# A minibinder for a Clostridium head-tail connector protein

The target is a head-tail connector protein from Clostridium.

Target sequence: MNVANLITVNEAKEWLNLDYDEDNFTFLMQVAYDAVVDSIDNIEEKLKSAKFKRKLKLCVLNTLVNMHDDKGVSTDKKEQYKYINQSMMLQLQYGTYSETDA

Starting binder: SRERRREIEEIARILEEDPEDFVFALFMLRRIILRDGEEMLSEEAKRAYKELDEVGKEYVKAKGPKAESLKKKLIRSVRDLIRALLSQ

Predicted starting complex, target first:
Amino acid sequence: MNVANLITVNEAKEWLNLDYDEDNFTFLMQVAYDAVVDSIDNIEEKLKSAKFKRKLKLCVLNTLVNMHDDKGVSTDKKEQYKYINQSMMLQLQYGTYSETDA
Amino acid sequence: SRERRREIEEIARILEEDPEDFVFALFMLRRIILRDGEEMLSEEAKRAYKELDEVGKEYVKAKGPKAESLKKKLIRSVRDLIRALLSQ
Repeated sequence: MNVANLITVNEAKEWLNLDYDEDNFTFLMQVAYDAVVDSIDNIEEKLKSAKFKRKLKLCVLNTLVNMHDDKGVSTDKKEQYKYINQSMMLQLQYGTYSETDA
Repeated sequence: SRERRREIEEIARILEEDPEDFVFALFMLRRIILRDGEEMLSEEAKRAYKELDEVGKEYVKAKGPKAESLKKKLIRSVRDLIRALLSQ
């Protein structure tokens, strides 16, 4: 899934209160999204839940902030995981999600 | 493969050095399993993987002393999965 369908660039800029080069920012946002979802079961079914989408959005934005504060992007997936909130990952993987969630 | 085994041994070392790194270990192991396919797991590894999922689901619901007990169980489940994977 393209991260732009979950988080607009403007939403991310407002969340982070930062002044960005838009092209680099879009790339970093996709990297953060991919790092989070790479280990999550049933992502397509979970994306039908509004509750899951809100949690995923927060997790991705948090990851993006951490990557940005470190002034770079690593291609090493182990290094990428250092930026991800582990408690949020557990919730995304093991939480209960339904299409009827609000 | 020799690369897969080395990856798992590195994860084992991380967890041995600090059990509080169990969440990182858990998700790194999941990445390997999803990459290689669950069908490639031994029966022992399949059982350990199922136990890990069951404990994980209970852990995210738990509070207080129950959460601490489940955290310890989850750490053991991650260790059991590592042992099973290295036995293949």

All structures and binding effects described here are predicted by computation; none has been measured.

## Helix 1 and the start of helix 2

Trial 1 makes two binder replacements, Glu10Met in helix 1 and Lys61Ala in helix 3. Neither original residue touches the target consistently. The predicted effect is negative, and the variant cannot be placed reliably on the target. Contacts do not explain why.

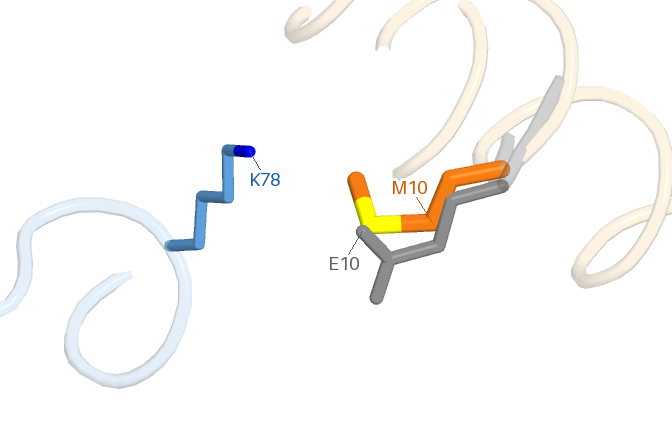
Glu10Met and target Lys78, with the old side chain gray, the new one orange and the target blue. These views use one predicted model apiece and draw its polar contacts as dashes; the discussion ignores those that don't recur across predictions.

Trial 2 combines Glu10Arg, Glu20Asp and Val23Ile. Loop residue Glu20 grazes target Gln86, while Val23 in helix 2 rests against target Gln86 and Leu90. This design is predicted to bind much more weakly, again without a dependable pose. Crowding by isoleucine is possible, as is harm from the charge reversal.

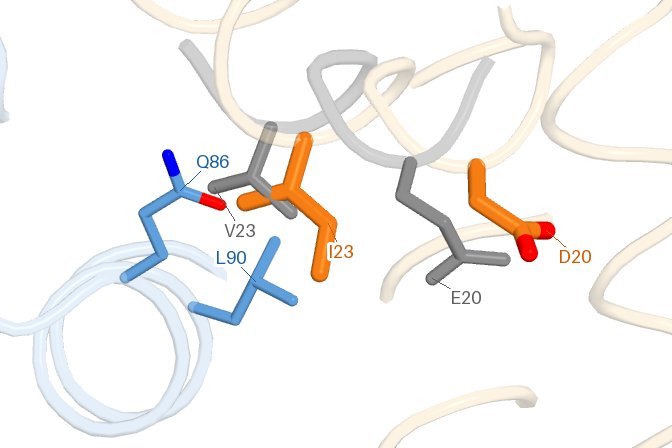
Val23Ile and Glu20Asp with target Gln86 and Leu90.

## Around target Asp41 and Tyr94

Trial 3 tries Arg30Met and Asp53Trp. Arg30, in helix 2, forms a salt bridge with target Asp41 and hydrogen bonds to target Gln93 and the Ser39 backbone. Asp53, in helix 3, hydrogen-bonds to target Tyr94 but lies near the like-charged Asp41. Predicted binding is essentially unchanged, and the starting design remains the current lead. The pose differs, however: Met30 meets target Tyr81 and Ile84, and Trp53 meets target Lys77 and Gln80. The tie therefore says little about what the original site tolerates.

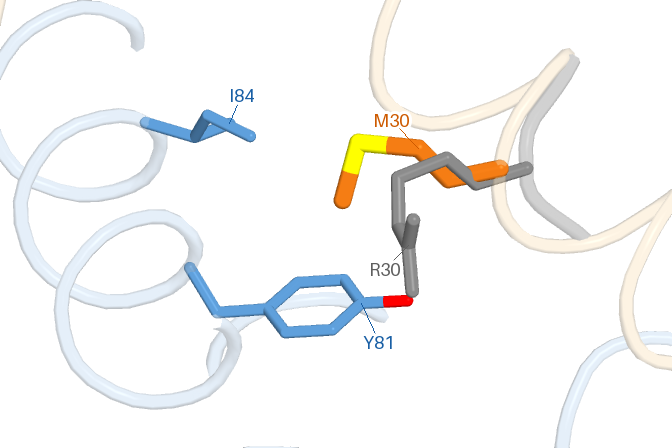
Arg30Met with target Tyr81 and Ile84, the old binder superimposed on the new pose.

Trial 4 brings Phe24Ala, Asp53Asn and Ser87Ala. Phe24 in helix 2 lies against target Tyr81, Asp53 sits as just described, and Ser87 in helix 4 has no lasting contact. The predicted effect is positive, and all three enter the current lead. Asn53 keeps the hydrogen bond to Tyr94 without placing a negative charge beside Asp41, a plausible source of the gain, though not tested alone. Ala24 only brushes target Gln86, while binder Leu26 now reaches Tyr94.

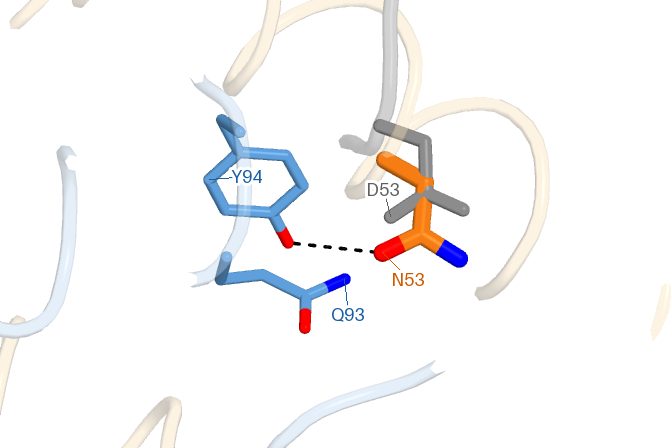
Asp53Asn with target Gln93 and Tyr94.

## The flanks of the interface

Trial 5 pairs Ile14Met with Leu52Ile. Ile14 in helix 1 leans on target Lys78, and Leu52 in helix 3 skims target Tyr94. The variant is predicted to bind more weakly. Met14 loses its contact, and binder Leu26 and Arg30 let go of target Tyr94 and Gln93, respectively. Reshaping these hydrophobic side chains may shift how the helices sit.

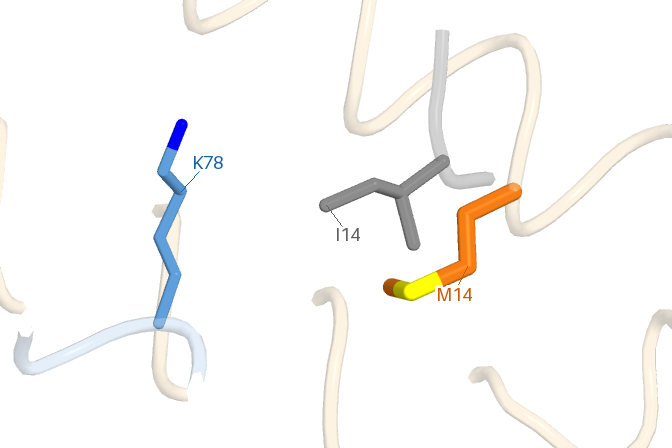
Ile14Met with target Lys78.

Trial 6 tests Ile14Val and Arg31Met. Ile14 touches target Lys78, and Arg31 in helix 2 lies against target Asp38 and Lys77. Here the predicted effect is negative. Val14 keeps its partner, but Met31 retains only Lys77, suggesting that a long, positive side chain suits the acidic Asp38 better.

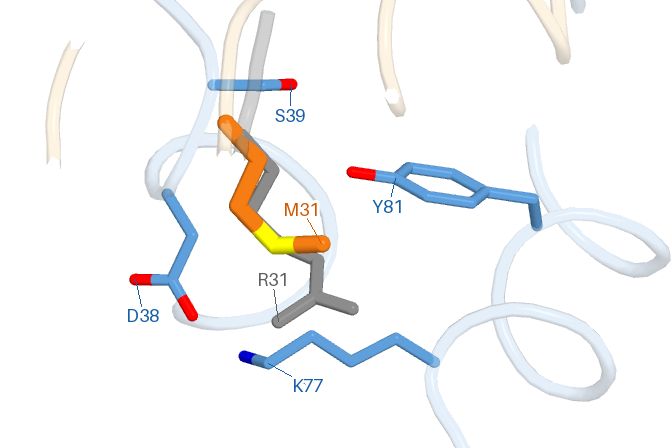
Arg31Met with target Asp38, Ser39, Lys77 and Tyr81.

Trial 7 introduces Arg13Thr, Leu34Lys and Gly56Tyr. Arg13 has no regular partner, Leu34 in helix 2 contacts target Ser39 and Ile40, and Gly56 in helix 3 just reaches target Tyr94. The predicted effect is strongly negative, with no reliable pose. A large ring may not fit where glycine was, but the three replacements cannot be separated.

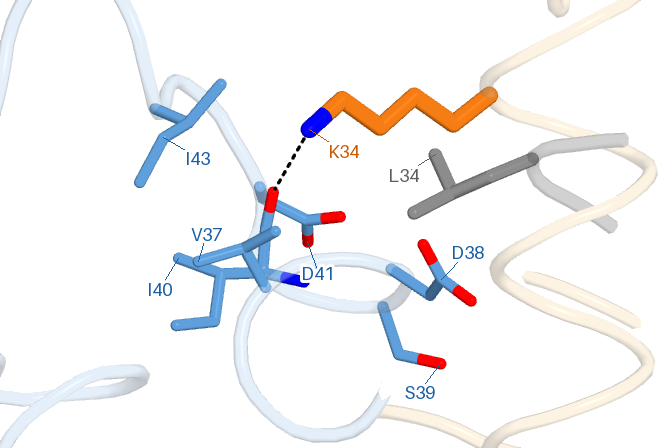
Leu34Lys with the target stretch from Val37 to Asp41, and Ile43.

Trial 8 makes Leu26Lys, Arg31Lys and Lys57Arg. Leu26 in helix 2 and Lys57 in helix 3 both press on target Tyr94, while Arg31 contacts target Asp38 and Lys77. Binding is predicted to be far weaker, and the pose becomes uncertain. Two replacements conserve charge, so putting a charge at the hydrophobic position 26 is the natural suspect.

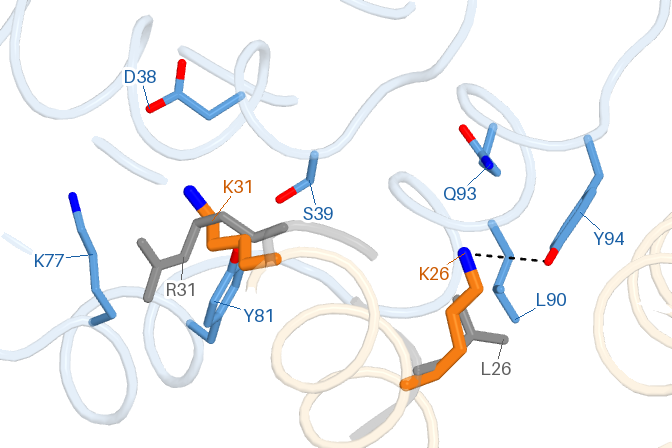
Arg31Lys and Leu26Lys with target residues including Asp38, Lys77 and Tyr94.

Trial 9 changes two residues without persistent target contacts, through Asp21Asn in a loop and Ser77Ala in helix 4. The design is predicted to bind more tightly and becomes the current lead. Neither new residue gains a partner, and binder Ile14 leaves target Lys78, so contacts offer no explanation. Alanine may stabilize the helix, or losing a negative charge may help.

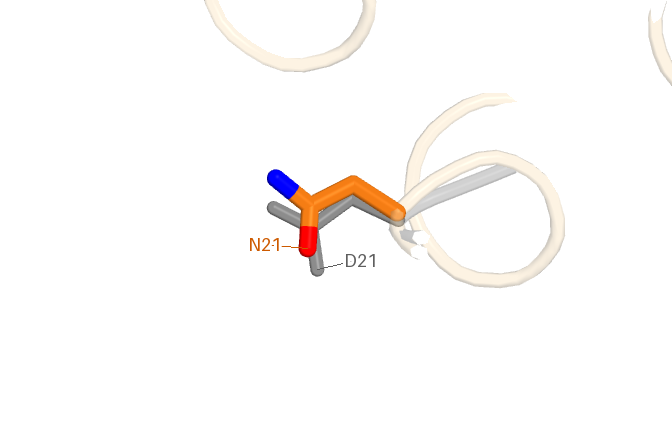
Asp21Asn, with no target residue near enough to be drawn.

## Where helices 2 and 3 meet the target

Trial 10 joins Leu34Lys with Val60Glu. Leu34 rests on target Ser39 and Ile40, and Val60 in helix 3 on target Leu90 and Tyr94. The predicted effect is positive, and both are carried into the current lead. Lys34 keeps leucine's partners and adds contact with target Asp38, a hydrogen bond to the Ile40 backbone and a salt bridge to Asp41. Glu60 extends to target Gln91. Lysine seems well matched to this acidic patch, which suggests that the setback in trial 7 came from its companions.

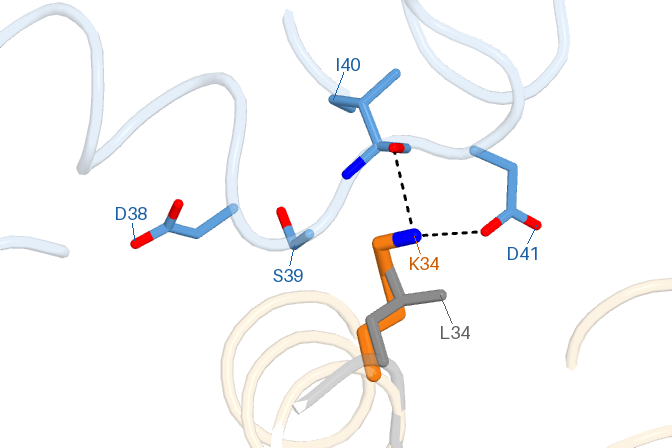
Leu34Lys with target Asp38, Ser39, Ile40 and Asp41.

Trial 11 applies Glu20Gln, Arg30Gln and Glu60Ser. Glu20 grazes target Gln86, Arg30 links target Ser39, Asp41 and Gln93, and Glu60 spans target Leu90, Gln91 and Tyr94. The result is predicted to bind more weakly. Gln30 trades its network for a hydrogen bond to Tyr94, Ser60 no longer reaches Leu90, and binder Lys34 also parts from Asp41. Losing both salt bridges probably contributes.

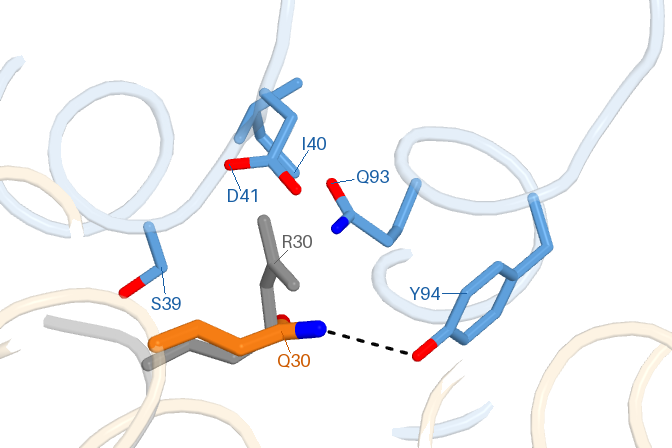
Arg30Gln with target Ser39, Ile40, Asp41, Gln93 and Tyr94.

Trial 12 uses Arg31Gln and Asn53Trp. Arg31 contacts target Asp38, and Asn53 hydrogen-bonds to target Tyr94. A large negative effect is predicted. Gln31 gains a hydrogen bond to target Ser39, and Trp53 spreads over target Asp41, Gln93 and Tyr94, but the hydrogen bond from position 53 disappears and binder Lys34 slips off Ser39 and Ile40. In this pose, the bulky ring may disturb a good polar arrangement.

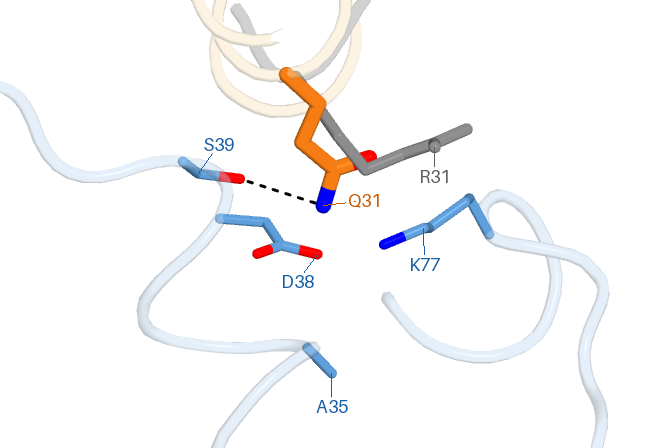
Arg31Gln with target Ala35, Asp38, Ser39 and Lys77.

Trial 13 consists of Glu10Asp, Glu20Asp and Gly56Asn, whose original residues only brush target Lys78, Gln86 and Tyr94, respectively. The variant is predicted to bind far more weakly and has no trustworthy pose. Such light contacts hardly explain this, although position 56 may again lack room for a side chain.

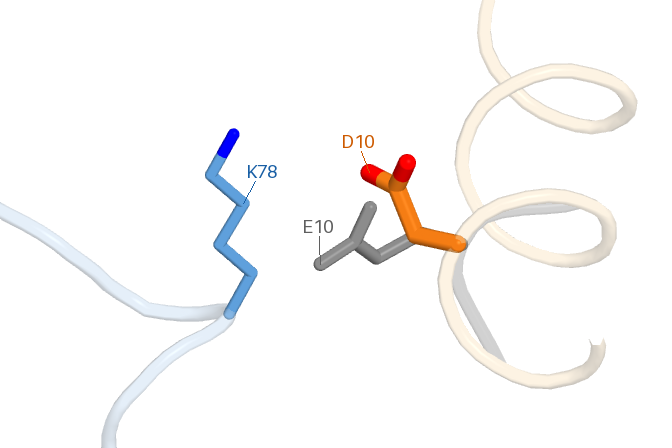
Glu10Asp with target Lys78, the variant superimposed on the earlier design's pose.

Trial 14 combines Val23Ala with Glu60Val. Val23 touches target Gln86 and Leu90, and Glu60 touches target Leu90, Gln91 and Tyr94. The predicted effect is sharply negative. Both positions keep their partners, though binder Arg30 loses its hydrogen bond to target Gln93 and Lys34 leaves target Ile40. Valine at 60 served in earlier leads, so thinner packing by Ala23 is a reasonable guess.

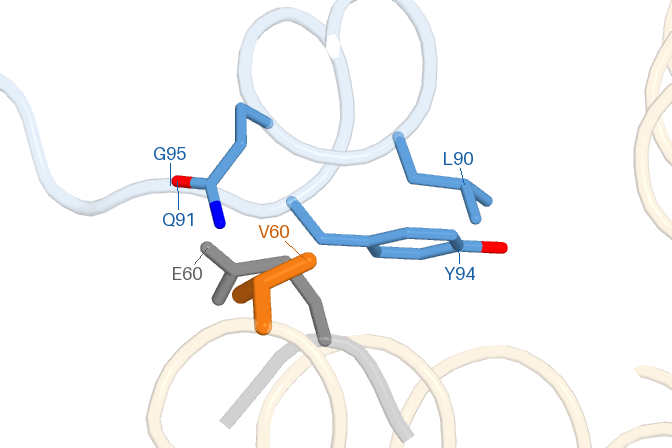
Glu60Val with target Leu90, Gln91, Tyr94 and Gly95.

Trial 15 makes Glu20Ile and Asn53His. Glu20 is at the fringe of target Gln86, while Asn53 lies against target Tyr94 and hydrogen-bonds to it. Much weaker binding is predicted, with no settled pose. Histidine may fail to reproduce asparagine's geometry, or isoleucine may suit the loop poorly.

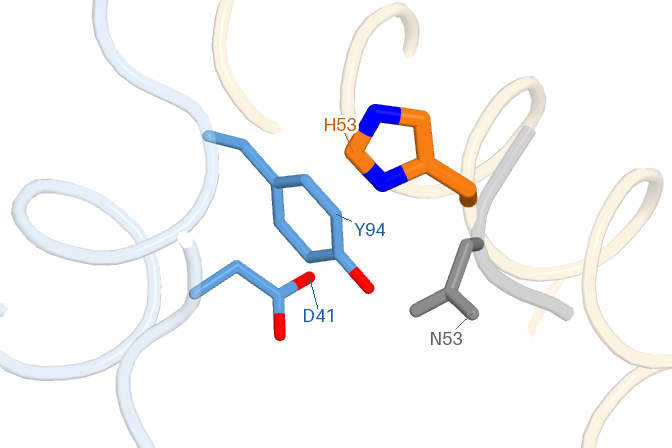
Asn53His with target Asp41 and Tyr94.

Trial 16 tries Phe27Leu and Arg30Met. Phe27 in helix 2 nestles among target Ser39, Ile40, Met89, Leu90 and Gln93, beside Arg30 and its polar network. The predicted effect is large and negative. Leu27 gains target Tyr81 but loses Ile40, Leu90 and Gln93, while Met30 keeps only a contact with Gln93. The pair likely gives up both central packing and charge pairing, without the new pose seen in trial 3.

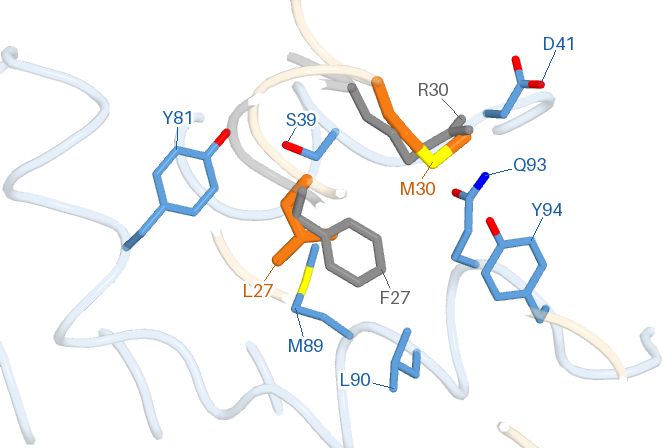
Phe27Leu and Arg30Met with target residues including Ser39, Asp41, Met89, Leu90 and Gln93.

## The interface as a whole

The best design is that of trial 10, carrying Asp21Asn, Phe24Ala, Leu34Lys, Asp53Asn, Val60Glu, Ser77Ala and Ser87Ala. It is predicted to bind much more tightly than the starting design, with a confidently modelled interface.

Final binder: SRERRREIEEIARILEEDPENFVAALFMLRRIIKRDGEEMLSEEAKRAYKELNEVGKEYEKAKGPKAESLKKKLIRAVRDLIRALLAQ

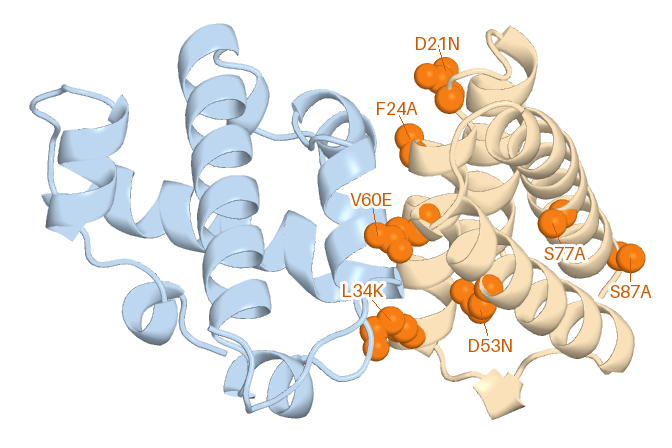
The final complex, with the target pale blue, the binder pale orange and side chains that differ from the start as orange spheres.

Every trial changes several residues, so preferences at single positions are inferences. The predictions favor a hydrophobic center, with binder Phe27 against target Ile40, Met89 and Leu90, Val23 on Leu90, and Leu26 on Tyr94. Beside it, they favor long, positive side chains facing the target's acidic patch: Arg30 and Lys34 paired with Asp41, and Arg31 against Asp38.

On helix 3, they favor a small, neutral hydrogen-bonding residue, Asn53, at target Tyr94, with Lys57, Tyr59 and Glu60 covering the surface from target Leu90 to Tyr94. They argue against a negative charge or a ring at binder position 53, any side chain at 56, a charge at 26, and smaller residues at 23 or 27. Binder Glu10, Ile14 and Glu20 are also best left alone: their contacts are modest, yet every variant that alters one is predicted to bind more weakly.